Nanobody mutations against a Hyphomicrobiales histidine kinase

Target histidine kinase, possibly a single domain: MDMNTAPIFAPPDNPCELRGDHRPVDLVFLSRQTGGDRALEEEVLRLFAKQAAMLGDDLRTLTDNEQRKRQAHTLKGAARAIGAFGLADHALQIETEPDNPAPVTALLREVGTVRDYIASLLR

Starting nanobody, numbered sequentially like the target: QVQLVESGGGLAQAGGSLRLSCAASGRTFNDYVMAWFRQPPGKEREFVAAGSFLSGRTYYADSVKGRFTISRDNAKNTVYLQMNSLKPEDTAVYYCAALLVVLNLRPEYAAYWGQGTQVTVSS

In silico complex, binder last:
């Protein structure tokens, strides 16, 4: 059996390797927040992935600017708490300009990126 | 959207007991950390208890540990706060909340709030 080709099996699993640009969730930051508790990290990541999708959909469908601003503020805080800083930046844009539709599209794209990343971590 | 309705508040004597209920409607109850906060007269809202459905973990403020118990009935989409050995300092408006993040059990991470129920404990 052939462990010699096993190395191919050492896939490019460093999340930064493929793009070299950013990670959707800063795992070093998250580990500090949980004190290294792996079960808590998993719970936080699974819960956030579901909630970010739901809140993103709310931001797309809400017509009241004050409600949209409040929901964006809430998502921003939660994203910062777990280290999803790119997503938090998109939420801040909505909070600042709640009547501008462009930031919502970008936010939904980043929610997808964050969710895909979390799914790859929790396989 | 989640709507939260608290009930079960009222007047109790020191040493007595009360059970608060929080009925949730809307999206799945399991997607949030369900929590109780309270606002004593003239003070800011403070954390009391929280429970995560995903992990089964519960969290309590030091001031209520051993006296209060958070629980849930998933069939009724209801969270409970059993309050035993009540003290006058437990007097507050109690709020049910659905939180996005379990790391910091702070009001700013609540996506949804109930309207509150008054608990008054006489000496």
């Amino acid at each position: 059996m052939d462990m010699n080709t096993a190395p191919i099996f050492a896939p490019p699993d460093n999340p930064c390797e493929l793009r070299g640009d950013h990670r959707p969730v800063d795992l070093v930051f998250l580990s500090r927040q949980t004190g290294g508790d792996r079960a808590l990290e998993e719970e936080v990541l699974r819960l956030f992935a579901k909630q970010a999708a739901m809140l993103g959909d709310d931001l797309r469908t809400l017509t009241d600017n004050e409600q949209r601003k409040r929901q964006a503020h809430t998502l921003k805080g939660a994203a910062r708490a777990i280290g999803a800083f790119g997503l938090a930046d998109h939420a801040l844009q909505i909070e600042t300009e709640p009547d501008n539709p462009a930031p919502v599209t970008a936010l939904l794209r980043e929610v997808g990126t964050v969710r895909d990343y979390i799914a790859s971590l929790l396989r | 959207q989640v709507q939260l309705v608290e009930s079960g508040g009222g007047l109790a004597q020191a040493g007595g007991s009360l059970r608060l209920s929080c009925a949730a409607s809307g999206r799945t109850f399991n997607d949030y950390v369900m929590a109780w906060f309270r606002q004593p007269p003239g003070k800011e809202r403070e954390f009391v208890a929280a429970g995560s459905f995903l992990s089964g973990r519960t969290y309590y403020a030091d001031s209520v540990k051993g006296r209060f118990t958070i629980s849930r009935d998933n069939a009724k989409n209801t969270v409970y706060l059993q309050m035993n050995s009540l003290k006058p300092e437990d007097t507050a408006v109690y709020y049910c909340a659905a939180l996005l993040v379990v790391l910091n059990l702070r009001p700013e991470y609540a996506a949804y709030w109930g309207q509150g129920t008054q608990v008054t404990v006489s000496s």

All structures and binding outcomes here are computed predictions, not measurements.

Design 1. Summary for binder Glu108 to Asp: a predicted improvement. In CDR3, glutamate has no lasting contact, whereas the shorter aspartate makes a backbone hydrogen bond with target His73. This may outweigh the loss of packing between binder Leu103 and target Leu40. The design becomes the reference, the best so far and the base for further mutations.

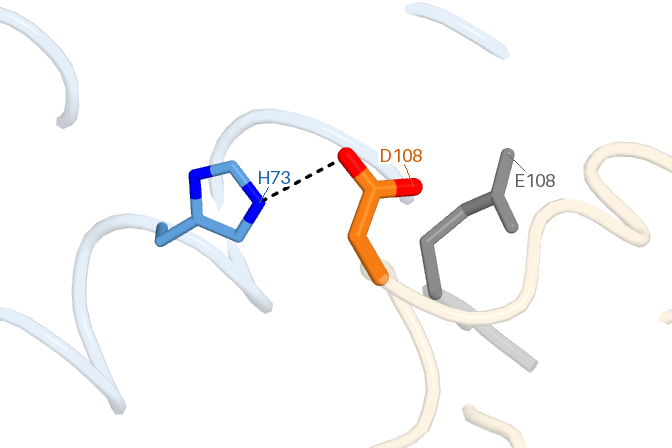
Glu108 to Asp beside target His73, with the old side chain gray, the new one orange and target residues blue. Here and below, any dashes link polar atoms that lie close in one sampled model; the discussion ignores those that don't recur across predictions.

Design 2. Entry note: the Val102 to Gly variant is predicted to bind far less tightly than the reference. This CDR3 valine only grazes target Leu40 and Val44, yet the mutant cannot be placed reliably. Glycine may make the loop too flexible. Val102 stays.

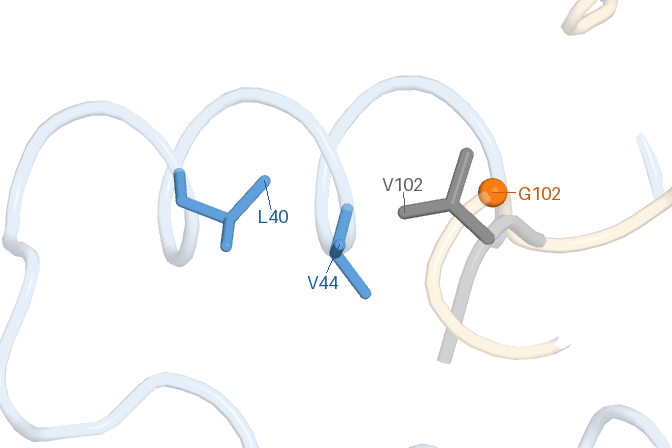
Val102 to Gly, with target Leu40 and Val44.

Design 3. Predicted affinity for Val101 to Tyr with Asp108 to His goes down sharply. In the reference CDR3, Val101 nestles against target Phe48, Ala78 and Ile82, and Asp108 bonds with target His73. The mutant yields no trustworthy complex. Tyrosine may overfill the hydrophobic site, but neither mutation is isolated. Both are dropped.

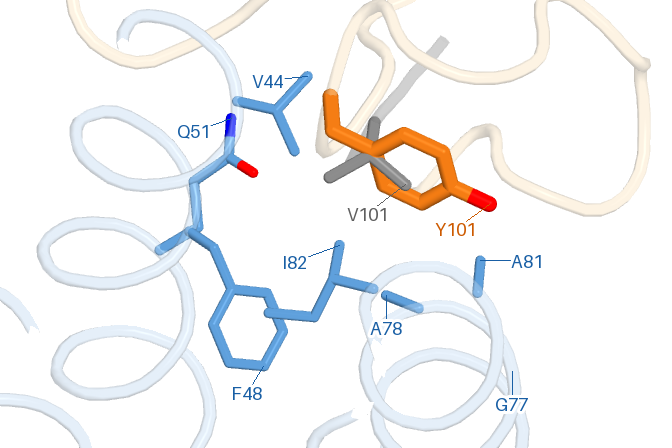
Val101 to Tyr among target residues including Phe48, Ala78 and Ile82.

Design 4. Leu99 to Phe — predicted call: better. This CDR3 position gives up a faint contact with target Gln51, so the benefit is probably indirect. Binder Tyr32 now rests against target Gln51, binder Asp108 against target His73, and binder Ala110 gains a backbone hydrogen bond with target Thr74. Binder Leu100 loses its backbone bond with Gln51. Phe99 is kept.

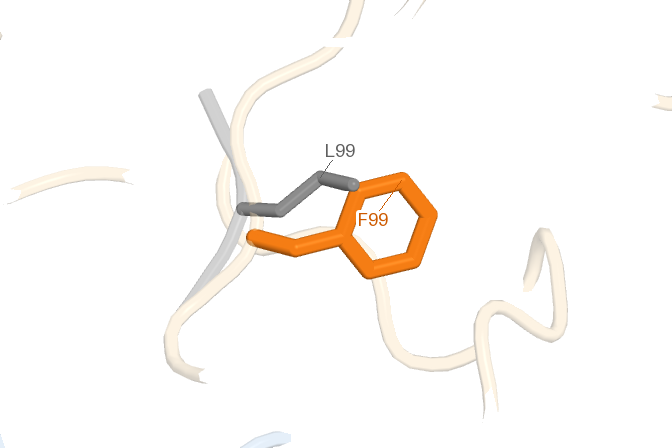
Leu99 to Phe, with no target residue near enough to draw.

Design 5. Summary for Asp31 to Ser, Ser52 to Lys and Ala111 to His: a large predicted setback. In the reference, Asp31 in CDR1 forms a salt bridge with target Lys50, Ser52 in CDR2 hydrogen-bonds to target Glu43, and Ala111 in CDR3 skims target Thr74. The mutant's placement is too uncertain to show which change matters. The reference stands.

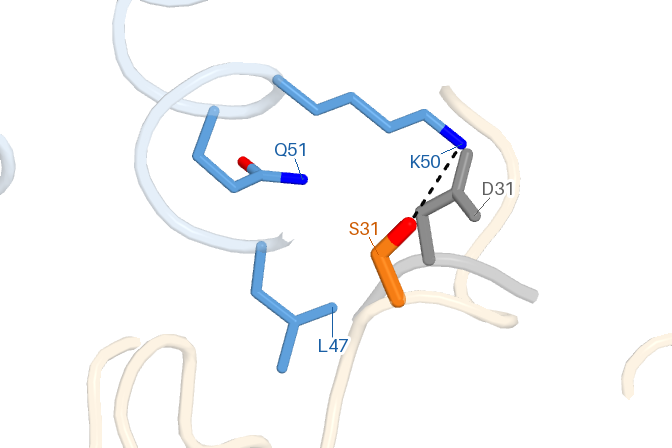
Asp31 to Ser, with target Leu47, Lys50 and Gln51.

Design 6. Entry note: the Tyr32 to Ser variant is expected to bind less tightly than the reference. The CDR1 tyrosine lies against target Gln51, which serine scarcely reaches. In this background, nothing appears to compensate for the lost packing. Tyr32 stays.

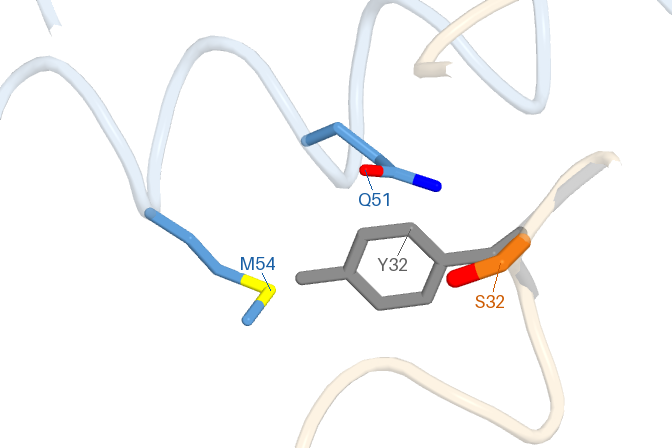
Tyr32 to Ser, with target Gln51 and Met54.

Design 7. Predicted affinity for Asn30 to Gly, Leu54 to Asp and Phe99 to Leu goes down. Binder position 54, in CDR2, trades packing against target Glu43 and Leu47 for a salt bridge with target Arg46. Gly30 in CDR1 adds only faint contacts. The packing gained in design 4 disappears, so reverting Phe99 may contribute. None is kept.

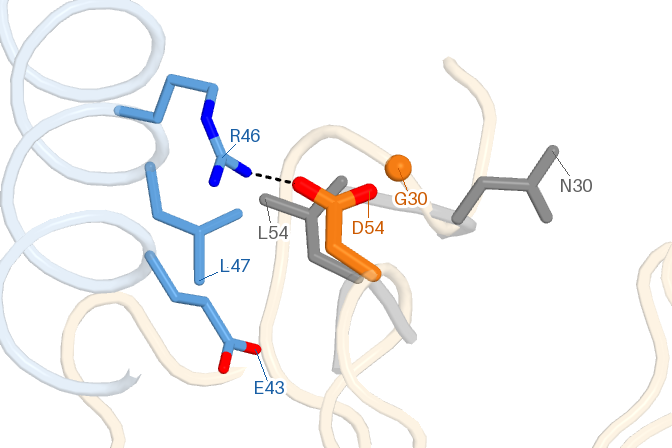
Leu54 to Asp and Asn30 to Gly, with target Glu43, Arg46 and Leu47.

Design 8. Arg57 to Leu with Asp108 to Asn — predicted call: far worse. Arg57 in CDR2 forms salt bridges with target Asp37 and Glu43 and leans on target Leu40, while uncharged leucine merely brushes Glu43. Binder Asn108 loses hold of target His73. Either loss could matter, and both mutations are dropped.

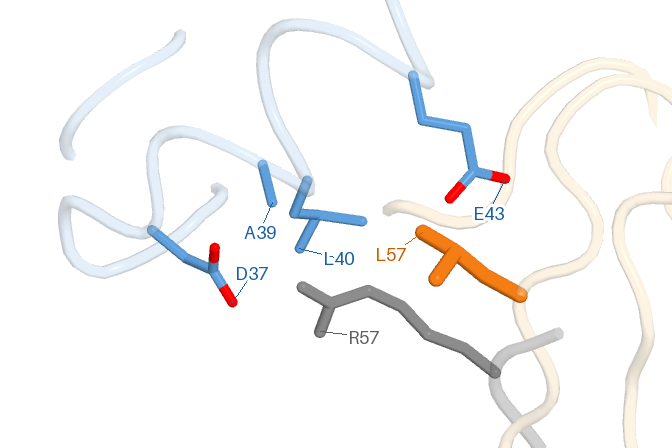
Arg57 to Leu, with target Asp37, Leu40 and Glu43.

Design 9. Summary for Ser52 to His: a large predicted setback. Histidine preserves the hydrogen bond with target Glu43 and reaches target Leu47, but the binder shifts. Its Leu54 loses packing against those residues, and its Arg27 against target Met54. The ring is plausibly too bulky here. Ser52 stays.

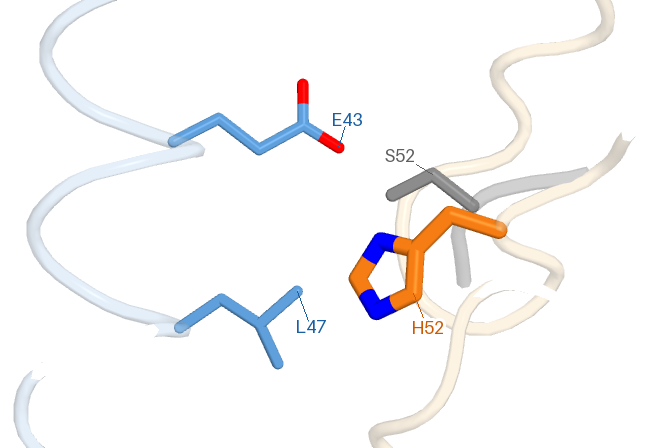
Ser52 to His, with target Glu43 and Leu47.

Design 10. Entry note: the Leu54 to Pro variant is predicted to bind more tightly than the reference. Leucine lies against target Glu43 and Leu47, while proline only skims Leu47. The binder resettles, bringing its Leu100 against target Leu75 and its Leu103 against target Thr34. Proline's restricted backbone may favor this seating. Pro54 is kept.

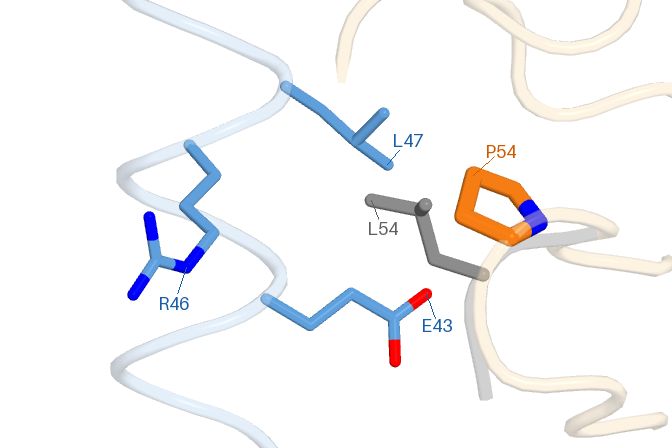
Leu54 to Pro, with target Glu43, Arg46 and Leu47.

Design 11. Predicted affinity for Asp31 to Ile goes down. Isoleucine retains the backbone hydrogen bond with target Gln51 and meets target Met54, but forfeits the salt bridge with target Lys50. Some CDR3 packing also disappears. A hydrophobic contact seems a poor substitute for the charge pair, and Asp31 stays.

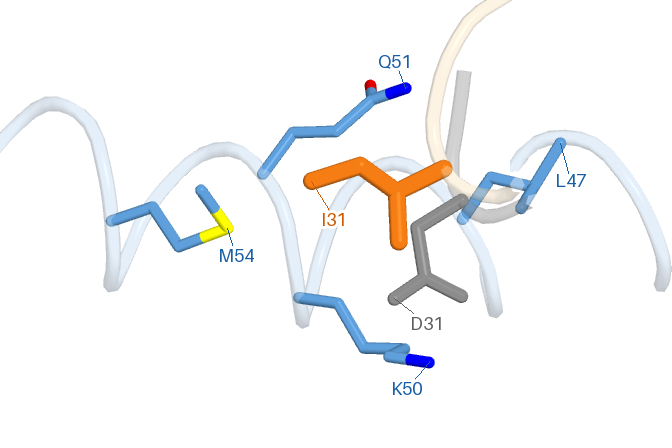
Asp31 to Ile, with target Lys50, Gln51 and Met54.

Design 12. Val101 to Met — predicted call: worse. Packing moves from target Phe48 and Ala78 to target Val44, Ala81 and Ile82, and binder Leu100 separates from target Leu75. Both side chains are hydrophobic, suggesting that valine's compact, branched shape matters. Val101 stays.

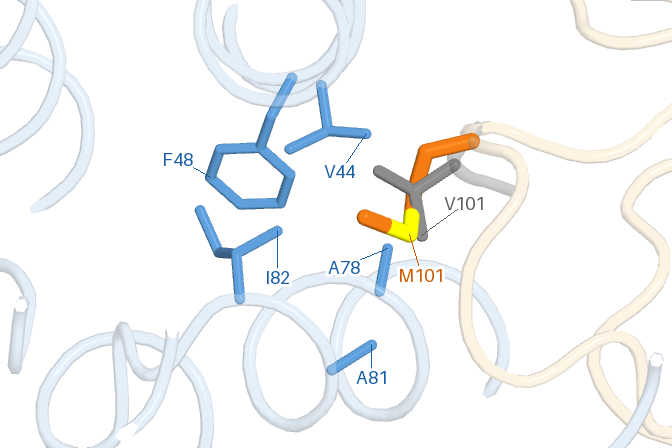
Val101 to Met, with target Val44, Phe48, Ala78, Ala81 and Ile82.

Design 13. Summary for Asn30 to Glu, Arg57 to Met and Ala111 to Val: a large predicted setback. Methionine still meets target Leu40 but cannot form salt bridges with target Asp37 and Glu43. Binder positions 30 and 111 remain peripheral, while binder Leu100 and Ala110 disengage from target Thr74. The missing charge is a plausible cause, though not isolated. The reference stands.

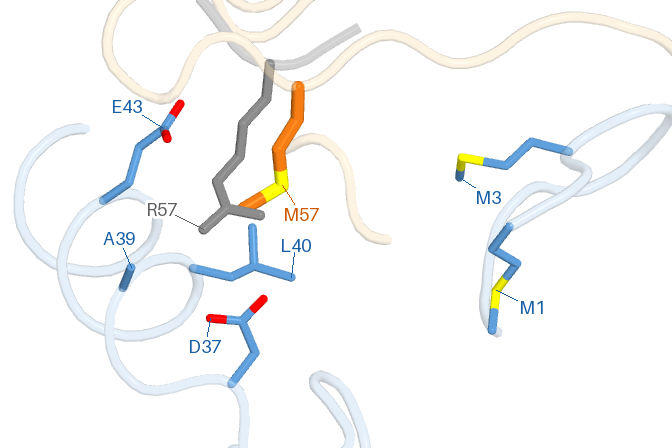
Arg57 to Met, with target Asp37, Leu40 and Glu43.

Design 14. Entry note: the variant with Thr28 to Asn, Leu100 to Ile and Val102 to Pro is predicted to bind more tightly than the reference. The binder shifts, and its Pro102 settles against target Val44, which valine only grazed. Ile100 in CDR3 keeps target Gln51, Leu55 and Ala78 but loses Thr74 and Leu75. Position 28 in CDR1 remains unengaged. Proline may brace CDR3, but the credit cannot be divided. All three are kept.

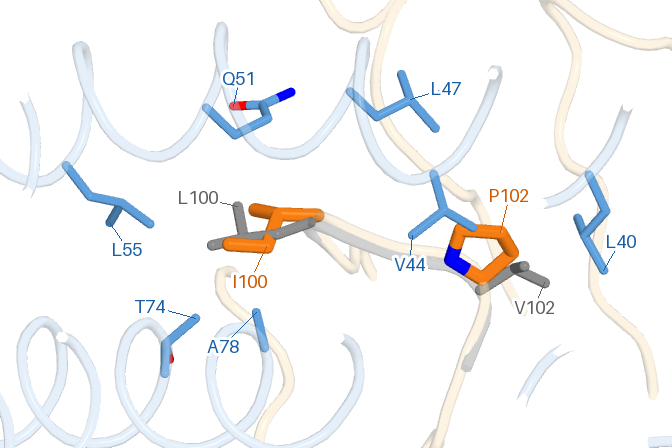
Leu100 to Ile and Val102 to Pro, with target Val44, Gln51, Leu55 and Ala78.

Design 15. Predicted affinity for Pro54 to Leu, Ile100 to Glu and Pro102 to Val goes down sharply. The binder moves: its Glu100 loses target Ala78, its Val102 hardly reaches target Val44, and its Ala110 loses the bond with target Thr74. Binder position 54 has no stable contact either way. Charge in a hydrophobic site and looser loops could both contribute. None is kept.

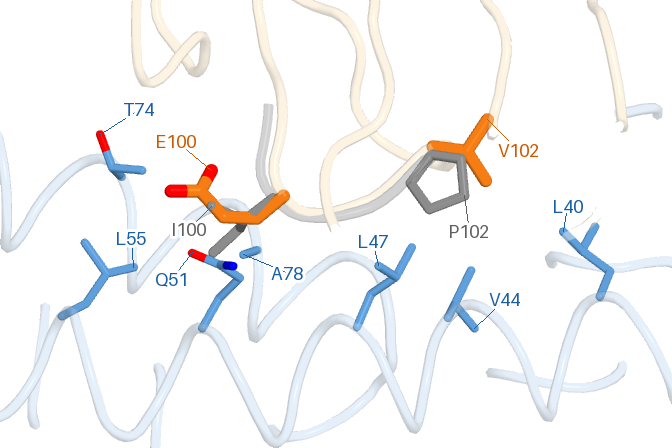
Ile100 to Glu and Pro102 to Val, with target Val44, Gln51, Leu55 and Ala78.

Design 16. Tyr32 to Ser with Phe53 to Trp — predicted call: better. Binder position 32 surrenders its hydrogen bond and packing with target Gln51. Both it and the previously unengaged CDR2 position 53 now brush target Leu47. CDR3 appears to seat more fully, with Ile100 gaining target Phe48 and Thr74, and Val101 gaining target Val44. Ser32 alone fares worse in design 6, so Trp53 or the intervening mutations may change its effect. Both are kept.

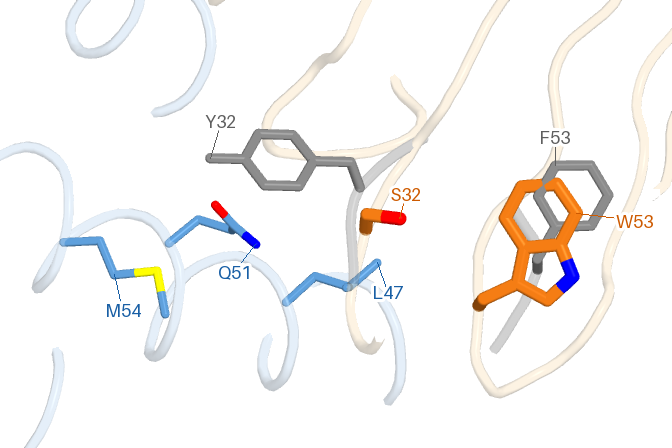
Tyr32 to Ser and Phe53 to Trp, with target Leu47, Gln51 and Met54.

Design 17. Summary for Ile100 to Glu: a large predicted setback. Glutamate retains target Gln51, Leu55, Thr74 and Ala78 but loses Phe48 and Leu75. Binder Asp108 and Tyr109 also stop packing against target His73. This lone mutation suggests that a carboxylate is costly to bury in such a hydrophobic site. Ile100 stays.

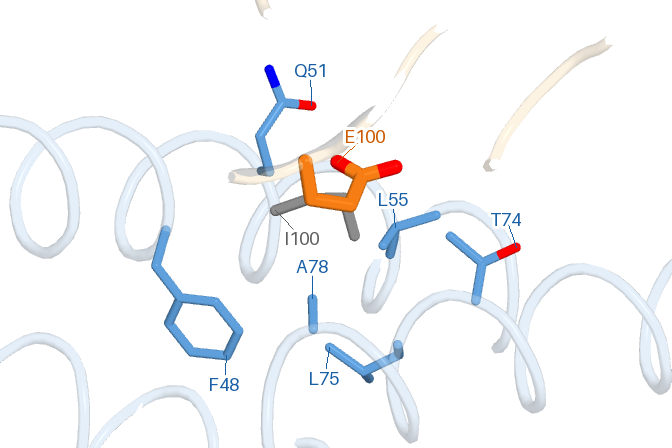
Ile100 to Glu, with target Phe48, Leu55, Leu75 and Ala78.

Design 18. Entry note: the variant with Trp53 to Arg, Ser55 to Gln and Arg57 to Glu is expected to bind far less tightly than the reference. In CDR2, Arg53 gains a salt bridge with target Glu43, but position 55 loses its hydrogen bond there and position 57 loses its salt bridges. The binder shifts, loosening its Asp31 from target Lys50 and Gln51. Repulsion between binder Glu57 and the target's acidic patch may contribute. None is kept.

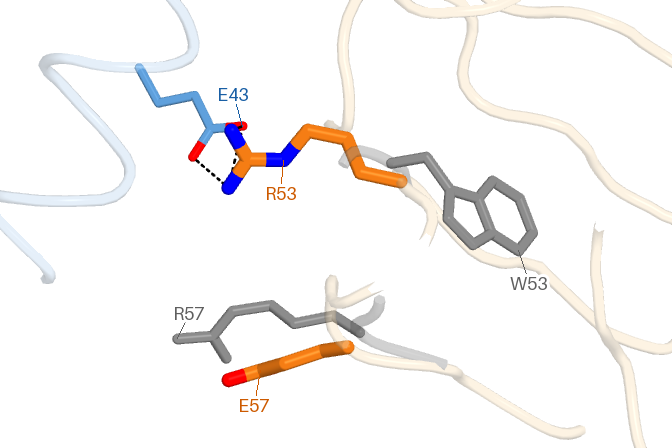
Arg57 to Glu and Trp53 to Arg near target Glu43, with the old binder overlaid on the new pose.

Design 16 is the best overall, with a confidently modelled interface and far better predicted binding than the start. It carries Thr28 to Asn, Tyr32 to Ser, Phe53 to Trp, Leu54 to Pro, Leu99 to Phe, Leu100 to Ile, Val102 to Pro and Glu108 to Asp.

Final sequence: QVQLVESGGGLAQAGGSLRLSCAASGRNFNDSVMAWFRQPPGKEREFVAAGSWPSGRTYYADSVKGRFTISRDNAKNTVYLQMNSLKPEDTAVYYCAAFIVPLNLRPDYAAYWGQGTQVTVSS

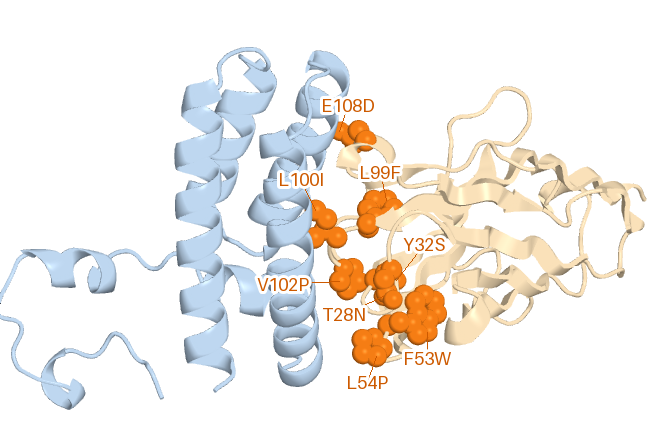
The final complex, with the target pale blue, the binder pale orange and side chains that differ from the start as orange spheres.

The predictions favor a hydrophobic CDR3 against the target's helices. Branched Ile100 and compact Val101 together cover target Val44, Phe48, Leu55, Leu75, Ala78 and Ile82, supported by binder Pro102 and Leu103. Alongside, binder Asp108 and Tyr109 engage target His73, and binder Ala110 bonds with target Thr74.

Around this core, they favor complementary charges and small hydrogen-bonding groups: binder Arg57 for target Asp37 and Glu43, binder Ser52 and Ser55 for Glu43, and binder Asp31 for target Lys50. Binder Arg27, never varied, pairs with target Asp58. Binder Phe99 and Pro54 help despite little direct contact, probably by shaping their loops.

In the binder, the predictions disfavor glutamate at 100, glycine at 102, isoleucine at 31 and the larger side chains tried at 52 and 101. Every design lacking Arg57 also fares far worse, although each carries other mutations too.